# Fitting an antibody to a mycobacterial barrel protein

The surface this antibody covers is a patchwork of strands, a short helical stretch and loops from both ends of the target chain. It belongs to an allene oxide cyclase barrel-like domain-containing protein from Mycolicibacterium phocaicum.

Target sequence: MSTTPGRPAWTSGLPGPGDQFIFSGDVFDRQGGTKLGRTAGQCTTLSGNATSGDVSCTETFILDGGQISVQTLADRAAVFSKGETVPMSIVGGSGKYSKARGDGTVQVPPEVPNQTDANFVLNVLTN

Starting antibody Fv: VH: EVQLVESGGGLVRPGRSLRLSCTVSGFTFRNSFMSWVRQAPGKGLEWISFIRNAFFFGTKEYAASVKGRFTISRDDSKNIAYLQMNSLKTEDTAVYYCTRLSPGFGSSGSTRAMDVWGQGTTVTVSS VL: DIQMTQSPSSLSASVGDRVTITCRTSQDIYSYLAWYQQKPGKAPKLLIFDADNLHTGVPSRFSGSGSGTVFTLTISSLQPEDFAAYYCQQGYRKRLTFGQGTRLEIK

Backbone model:
Amino acid sequence: MSTTPGRPAWTSGLPGPGDQFIFSGDVFDRQGGTKLGRTAGQCTTLSGNATSGDVSCTETFILDGGQISVQTLADRAAVFSKGETVPMSIVGGSGKYSKARGDGTVQVPPEVPNQTDANFVLNVLTN
Amino acid sequence: EVQLVESGGGLVRPGRSLRLSCTVSGFTFRNSFMSWVRQAPGKGLEWISFIRNAFFFGTKEYAASVKGRFTISRDDSKNIAYLQMNSLKTEDTAVYYCTRLSPGFGSSGSTRAMDVWGQGTTVTVSS
Amino acid sequence: DIQMTQSPSSLSASVGDRVTITCRTSQDIYSYLAWYQQKPGKAPKLLIFDADNLHTGVPSRFSGSGSGTVFTLTISSLQPEDFAAYYCQQGYRKRLTFGQGTRLEIK
């Protein structure tokens, strides 16, 4: 059996595989607009170093009448450094969104101080 | 106990350089965003710079008044934030405060405000 | 950069008074505004974040309100320890800015 000891001390604070960013907040129709619900999720670094690597993110939106869940695999720099719009998948829902399908995008605006606010476009198919 | 302790202030002639240090204890420094704010004698507060954590690539922002002359940096292995001040001018004379801008990942607290402040270190630039 | 203008620049009040300080911004910052208190010779301390959330340990006589471009800090019944300078700060854009400050003096 090969066991990996707990990850060694940070290499100069650089993120590595398994490092996680956990977030929660409110959902608005636009930044500072009308509250639509709540959200929470996580991003996990899968590969890379200070300048590169992949990130896997999941997020669930708690909205009036149900939930919608999304996920993406993206370049960490594209999302969290360059502020690029990246695709994401609608992987399901609950309540009135129980048959939710579709795709969407996420963009983390580079102009905000904490880079935890994000713009989502979700193309939800329900049938 | 959460503490930020600034050091490295002093009297310096115009055109010279100083490096300020901010030693951090009592919280997970590597997850935080760190910031510098100054206050000239008898004047108000002026934000100078902040630096993000490694998940956000250690990206940095500067006030227009210091961009190109000042450099913020951090050493996560030592829990120290730095402000390198080059080409100092008499109008840079101020008390310099180290601040915490982000309380860390997953926090519901504000990441757009400075919730912890050091006691400040005085920089005097005069001929 | 987003300009922040506080009014009044200074005011005098008595212990027990209700005081309101206004912060106006040059553009919409939604609710991303913080208020700080600074006593002479001391570092500032955070009072209010996100326009109306009281920071831990701040007395309930302090409150904040507003959104968009106009924000207020209210002290419902002044105490002797409340005579200080007060600053607003926007956290909407990455180049953070402070208001010029309001000095609250004992009458």

All structures and effects here are computed predictions, not measurements. HC and LC mark the antibody's heavy and light chains, each numbered sequentially. Every step mutates the parent sequence, meaning the best design so far. The starting antibody has no reliable modelled pose.

## CDR-H3 and its neighbors

Problem: Should I prioritize HC R112L when choosing which binders to make?

Solution: Yes, predicted binding rises. The antibody now settles into a pose, with this CDR-H3 leucine against target P113 and N114. A compact, nonpolar side chain probably suits the proline ring better than a long, charged one. The mutation is carried forward.

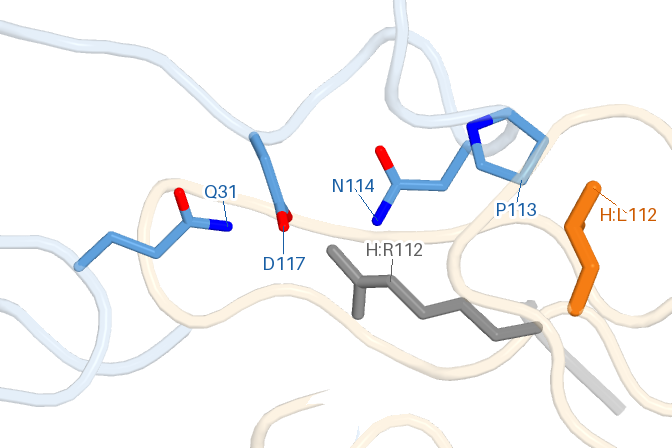
HC R112L near target P113 and N114, with the old side chain gray, the new one orange and target residues blue. Only one of the repeated predictions is pictured each time, with dashes for its possible hydrogen bonds; a bond that most other predictions lack is treated as absent in the text.

Problem: How does HC G106A compare with the parent sequence?

Solution: It probably underperforms, and is dropped. The glycine has no consistent target contact, yet alanine leaves the pose uncertain. CDR-H3 may need glycine's flexibility or small size here.

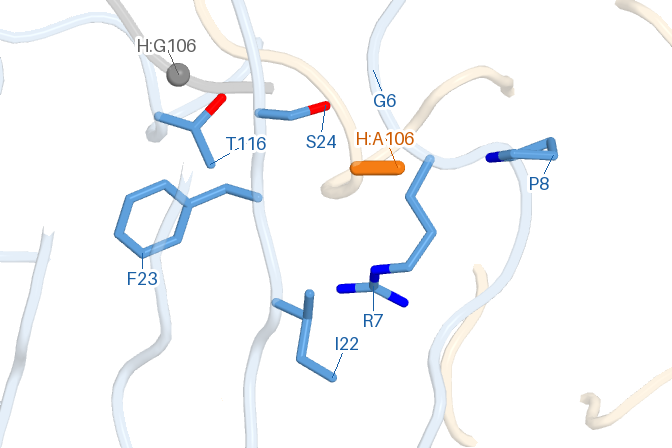
HC G106A laid onto the parent's pose, near target P8, I22 and F23.

Problem: Would HC R52N with LC Y30P make a stronger or a weaker candidate?

Solution: Weaker, the model suggests, so the parent stays. HC R52 in CDR-H2 rests on target Q115, and LC Y30 in CDR-L1 on target Q31 and G32. With both shortened, no reliable pose remains. Either mutation could be responsible.

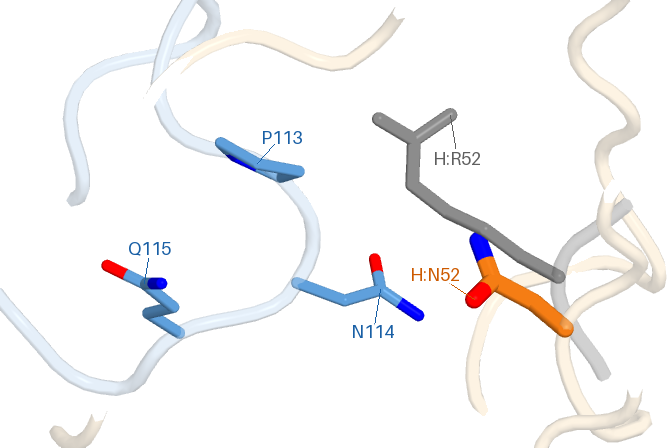
HC R52N beside target P113, N114 and Q115.

Problem: Should I expect HC P103V, HC S110D and LC K94S together to leave binding intact?

Solution: No, expect a large change for the worse. In the parent, HC P103 grazes target R7 and P8, LC K94 skims the loop around target E111, and the HC S110 backbone hydrogen-bonds to target N114. The variant has no dependable pose, so its contacts cannot assign blame. All are discarded.

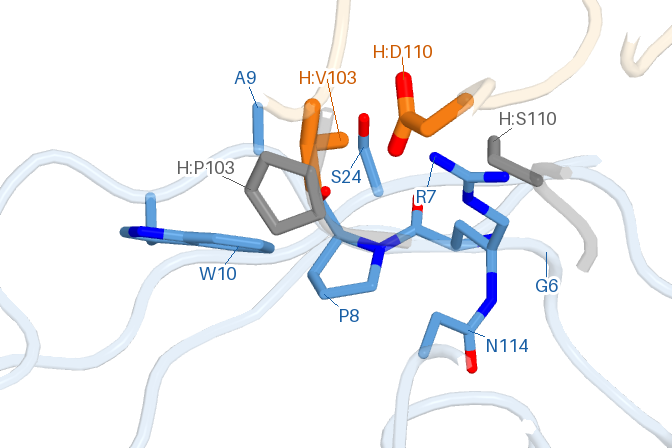
HC S110D and P103V near target R7, P8 and N114.

Problem: Is binding enhanced by HC F105S?

Solution: Yes, in the prediction. The phenylalanine leans on target I22. In a shifted pose, serine lies against target F21 and hydrogen-bonds to the I22 backbone, as does the backbone of HC G106. Removing the ring plausibly lets CDR-H3 approach the main chain. This becomes the parent.

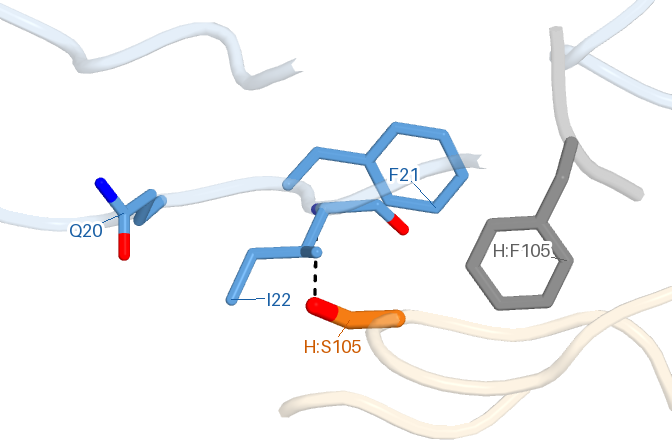
HC F105S near target Q20, F21 and I22, with the old binder laid onto the new pose.

## CDR-H2 and the light chain loops

Problem: Is binding gained or reduced with HC F57L plus LC G91F?

Solution: Gained, by prediction, and both are kept. HC F57 spreads over target A50, T51 and helical R76, A77, F80 and S81, while leucine covers only T51, R76 and A77. LC 91 just brushes target P113 before and after.

The pose moves again. HC N31 reaches target W10, HC P103 meets target P8, and HC S110 hydrogen-bonds to target T116, while HC S105 gives up its recent contacts. This step alone cannot divide the credit.

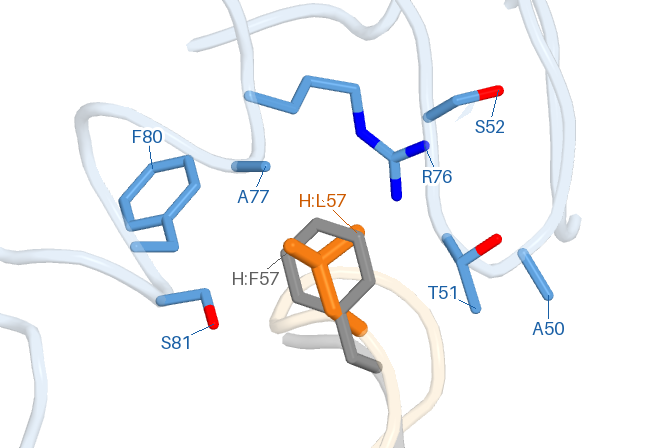
HC F57L beside target T51, R76, A77 and F80.

Problem: Should I prioritize the combination of HC F55L, LC Y30F and LC Y32F?

Solution: No, predicted binding falls, and the parent stands. HC F55 nestles among target D19, Q20, F21, C43 and F80, its backbone hydrogen-bonded to target R76. Leucine retains only F21. LC F30 preserves the tyrosine's packing, but LC F32, lacking a hydroxyl, loses the hydrogen bond to target D117 and rests on target Q31. The losses at HC 55 and LC 32 are both plausible causes.

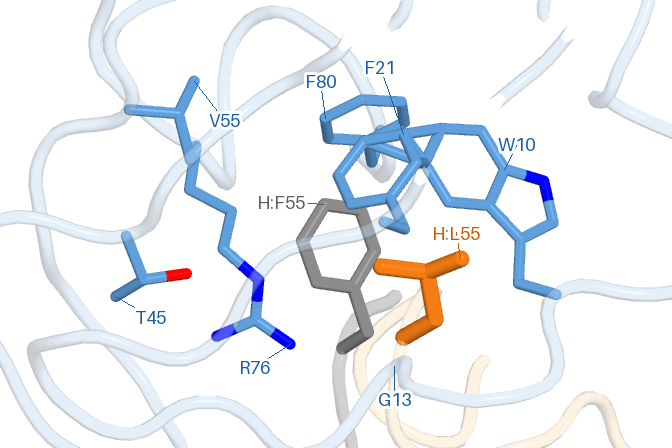
HC F55L among target F21, V55, R76 and F80.

Problem: How does LC Y32R fare against the parent sequence?

Solution: It probably does worse, and is set aside. Arginine turns the hydrogen bond with target D117 into a salt bridge, but the heavy chain loses contacts with target W10, P8 and T116. Those losses may outweigh the charge pairing.

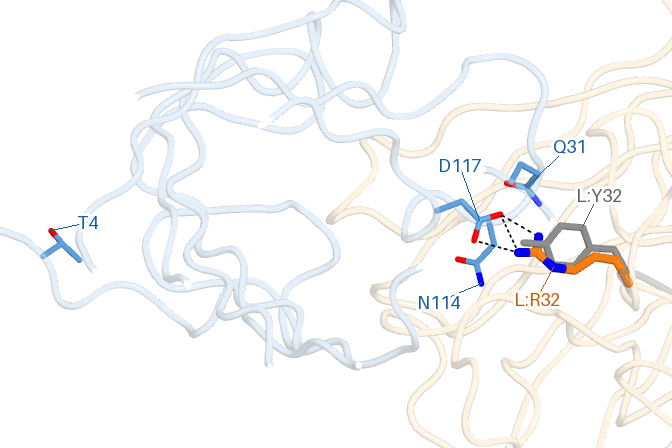
LC Y32R near target Q31, N114 and D117.

Problem: Would HC F55H be a stronger or a weaker candidate?

Solution: Much weaker, it seems, and it is not kept. Histidine still touches target F21 and F80, but loses D19, Q20, C43 and the backbone hydrogen bond to R76. Like leucine, it keeps only part of phenylalanine's footprint, suggesting that this site prefers a large, nonpolar ring.

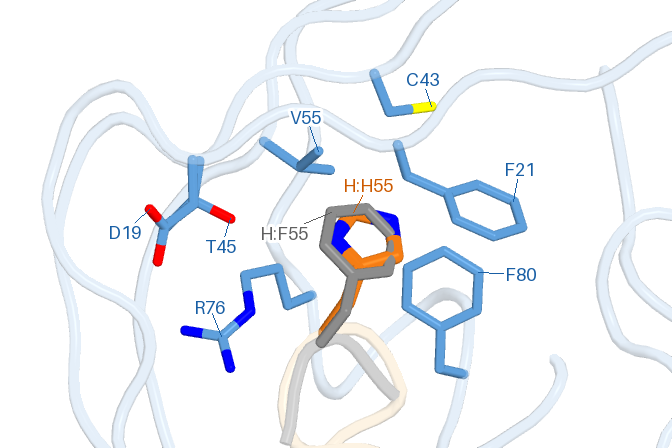
HC F55H among target D19, F21, C43 and F80.

## Where the heavy chain meets the target's loops

Problem: Should I expect HC S110E to leave binding intact, or change it?

Solution: Expect a change for the worse, so serine stays. It hydrogen-bonds to target T116 and the G6 backbone, whereas glutamate only grazes target N114, T116 and D117. A longer, negative side chain probably fits poorly beside that aspartate. The discarded HC S110D variant is consistent with this, though it carries other mutations.

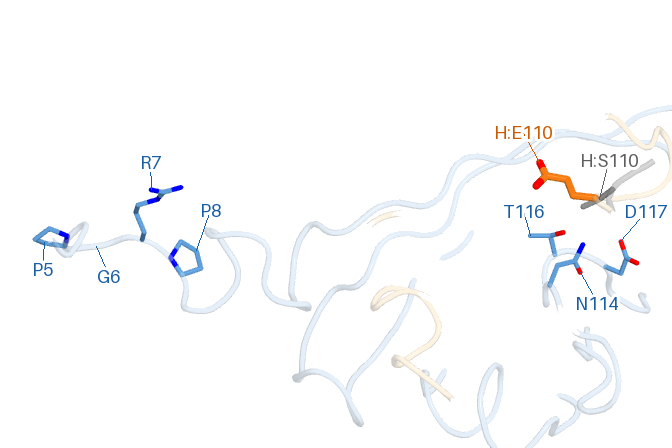
HC S110E near target G6, T116 and D117.

Problem: Is binding enhanced by HC R30I?

Solution: No, the model has it diminished, and arginine is retained. This CDR-H1 residue lightly touches target G13, L14 and P15, while isoleucine just reaches target S12. HC P103 also leaves target P8. Such faint contacts do not clearly explain the drop.

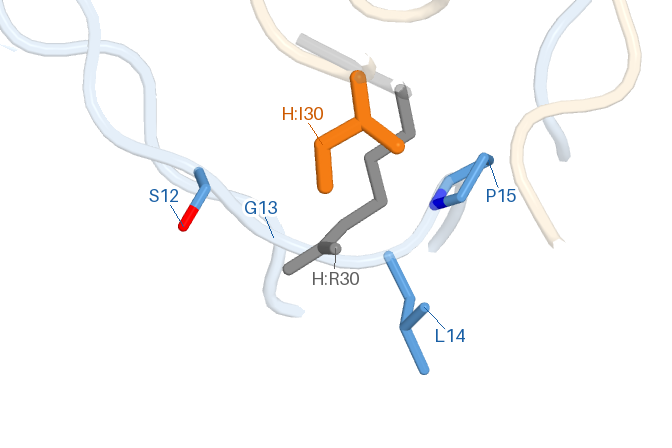
HC R30I beside target S12, G13, L14 and P15.

## Across the heavy and light chain CDRs

Problem: Is binding gained or reduced with HC L57F?

Solution: Greatly reduced, in the prediction, so leucine remains. Restoring phenylalanine adds target A50 and S81 to the contacts with T51, R76 and A77, but touching more does not mean fitting better. The ring may seat awkwardly against the helix. This reversal isolates leucine's value in the current parent, while LC G91F remains untested alone.

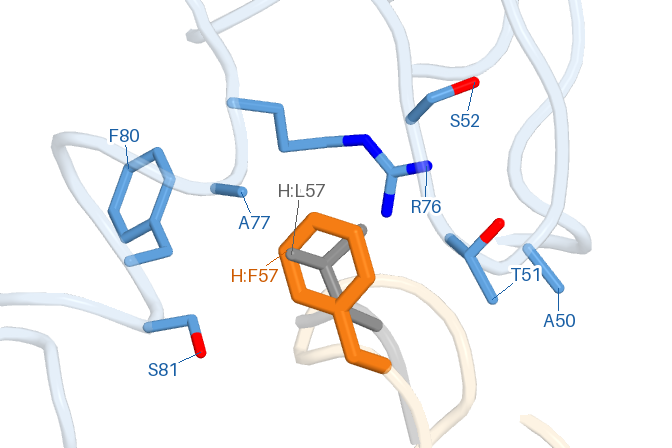
HC L57F beside target A50, T51, R76, A77 and S81.

Problem: Should I prioritize HC F33Y, HC N53I and LC Y32R together?

Solution: Yes, predicted binding rises, and all are carried forward. HC F33 packs against target W10, whereas tyrosine, with its added hydroxyl, hydrogen-bonds to target N114 and the Q115 backbone. HC 53 trades a glancing touch on W10 for nonpolar packing on target F21. LC R32 again replaces a hydrogen bond to target D117 with a salt bridge.

Because LC Y32R alone is unfavorable, the gain probably comes from one or both HC mutations, or from the combination.

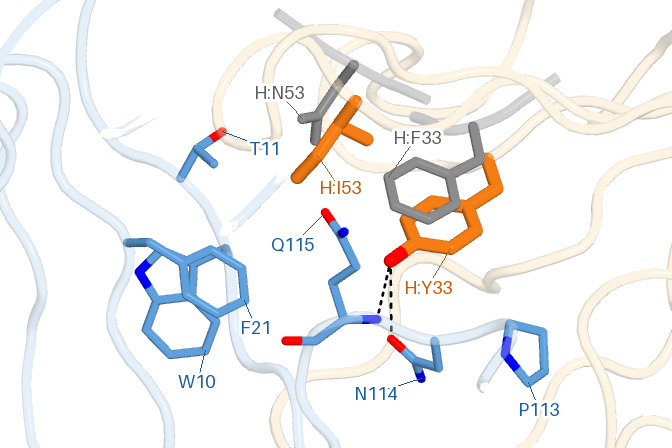
HC F33Y and N53I near target W10, F21, N114 and Q115.

Problem: How does LC D52S compare with the parent sequence?

Solution: It probably matches it, so the parent is unchanged. Neither aspartate nor serine at this CDR-L2 position makes lasting contact with the target, which likely explains the indifference.

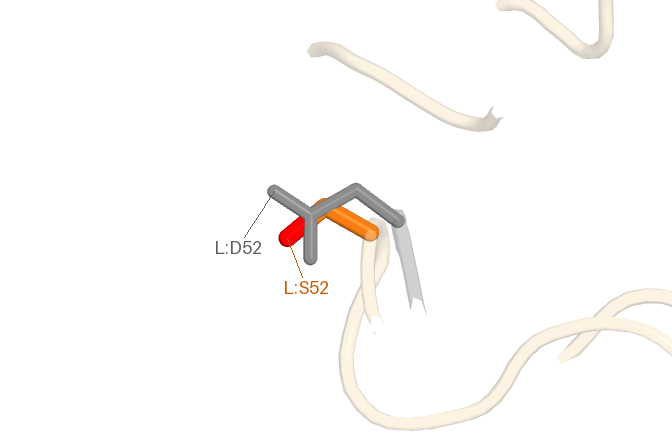
LC D52S, with no target residue close enough to draw.

## What this target wants

The best design carries HC F33Y, N53I, F57L, F105S and R112L, with LC Y32R and G91F. It is predicted to bind far better than the start, with a confidently modelled interface.

Final sequence: VH: EVQLVESGGGLVRPGRSLRLSCTVSGFTFRNSYMSWVRQAPGKGLEWISFIRIAFFLGTKEYAASVKGRFTISRDDSKNIAYLQMNSLKTEDTAVYYCTRLSPGSGSSGSTLAMDVWGQGTTVTVSS VL: DIQMTQSPSSLSASVGDRVTITCRTSQDIYSRLAWYQQKPGKAPKLLIFDADNLHTGVPSRFSGSGSGTVFTLTISSLQPEDFAAYYCQQFYRKRLTFGQGTRLEIK

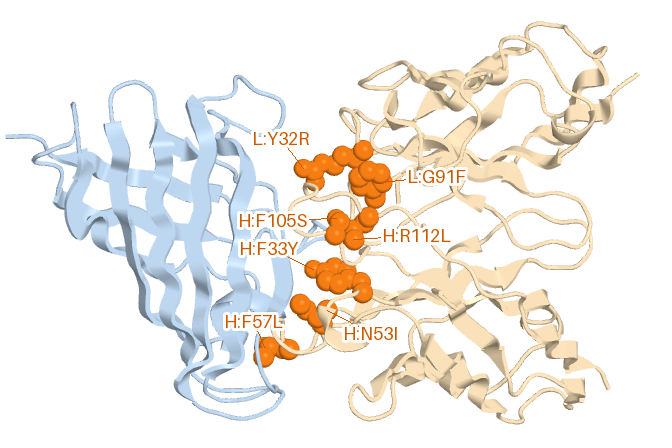
The whole final complex, with the target pale blue, the binder pale orange and side chains that differ from the start as orange spheres.

The predictions favor a nonpolar CDR-H2 against target F21 and the helix: phenylalanine at HC 55 and leucine at HC 57, supported by HC I53 and F56. On the loop around target P113, they favor leucine at HC 112, with hydrogen bonds from HC Y33 and R52.

Polar contacts complete the modelled interface. HC R30 pairs with target D19, and target D117 takes a hydrogen bond from HC S110 and a salt bridge from LC R32, an arginine favored only alongside HC Y33 and I53. In CDR-H3, the predictions prefer serine at HC 105 and glycine at HC 106.

They argue against histidine at HC 55, phenylalanine at HC 57, glutamate at HC 110 and isoleucine at HC 30, and against assuming that an extra contact or salt bridge is an improvement by itself.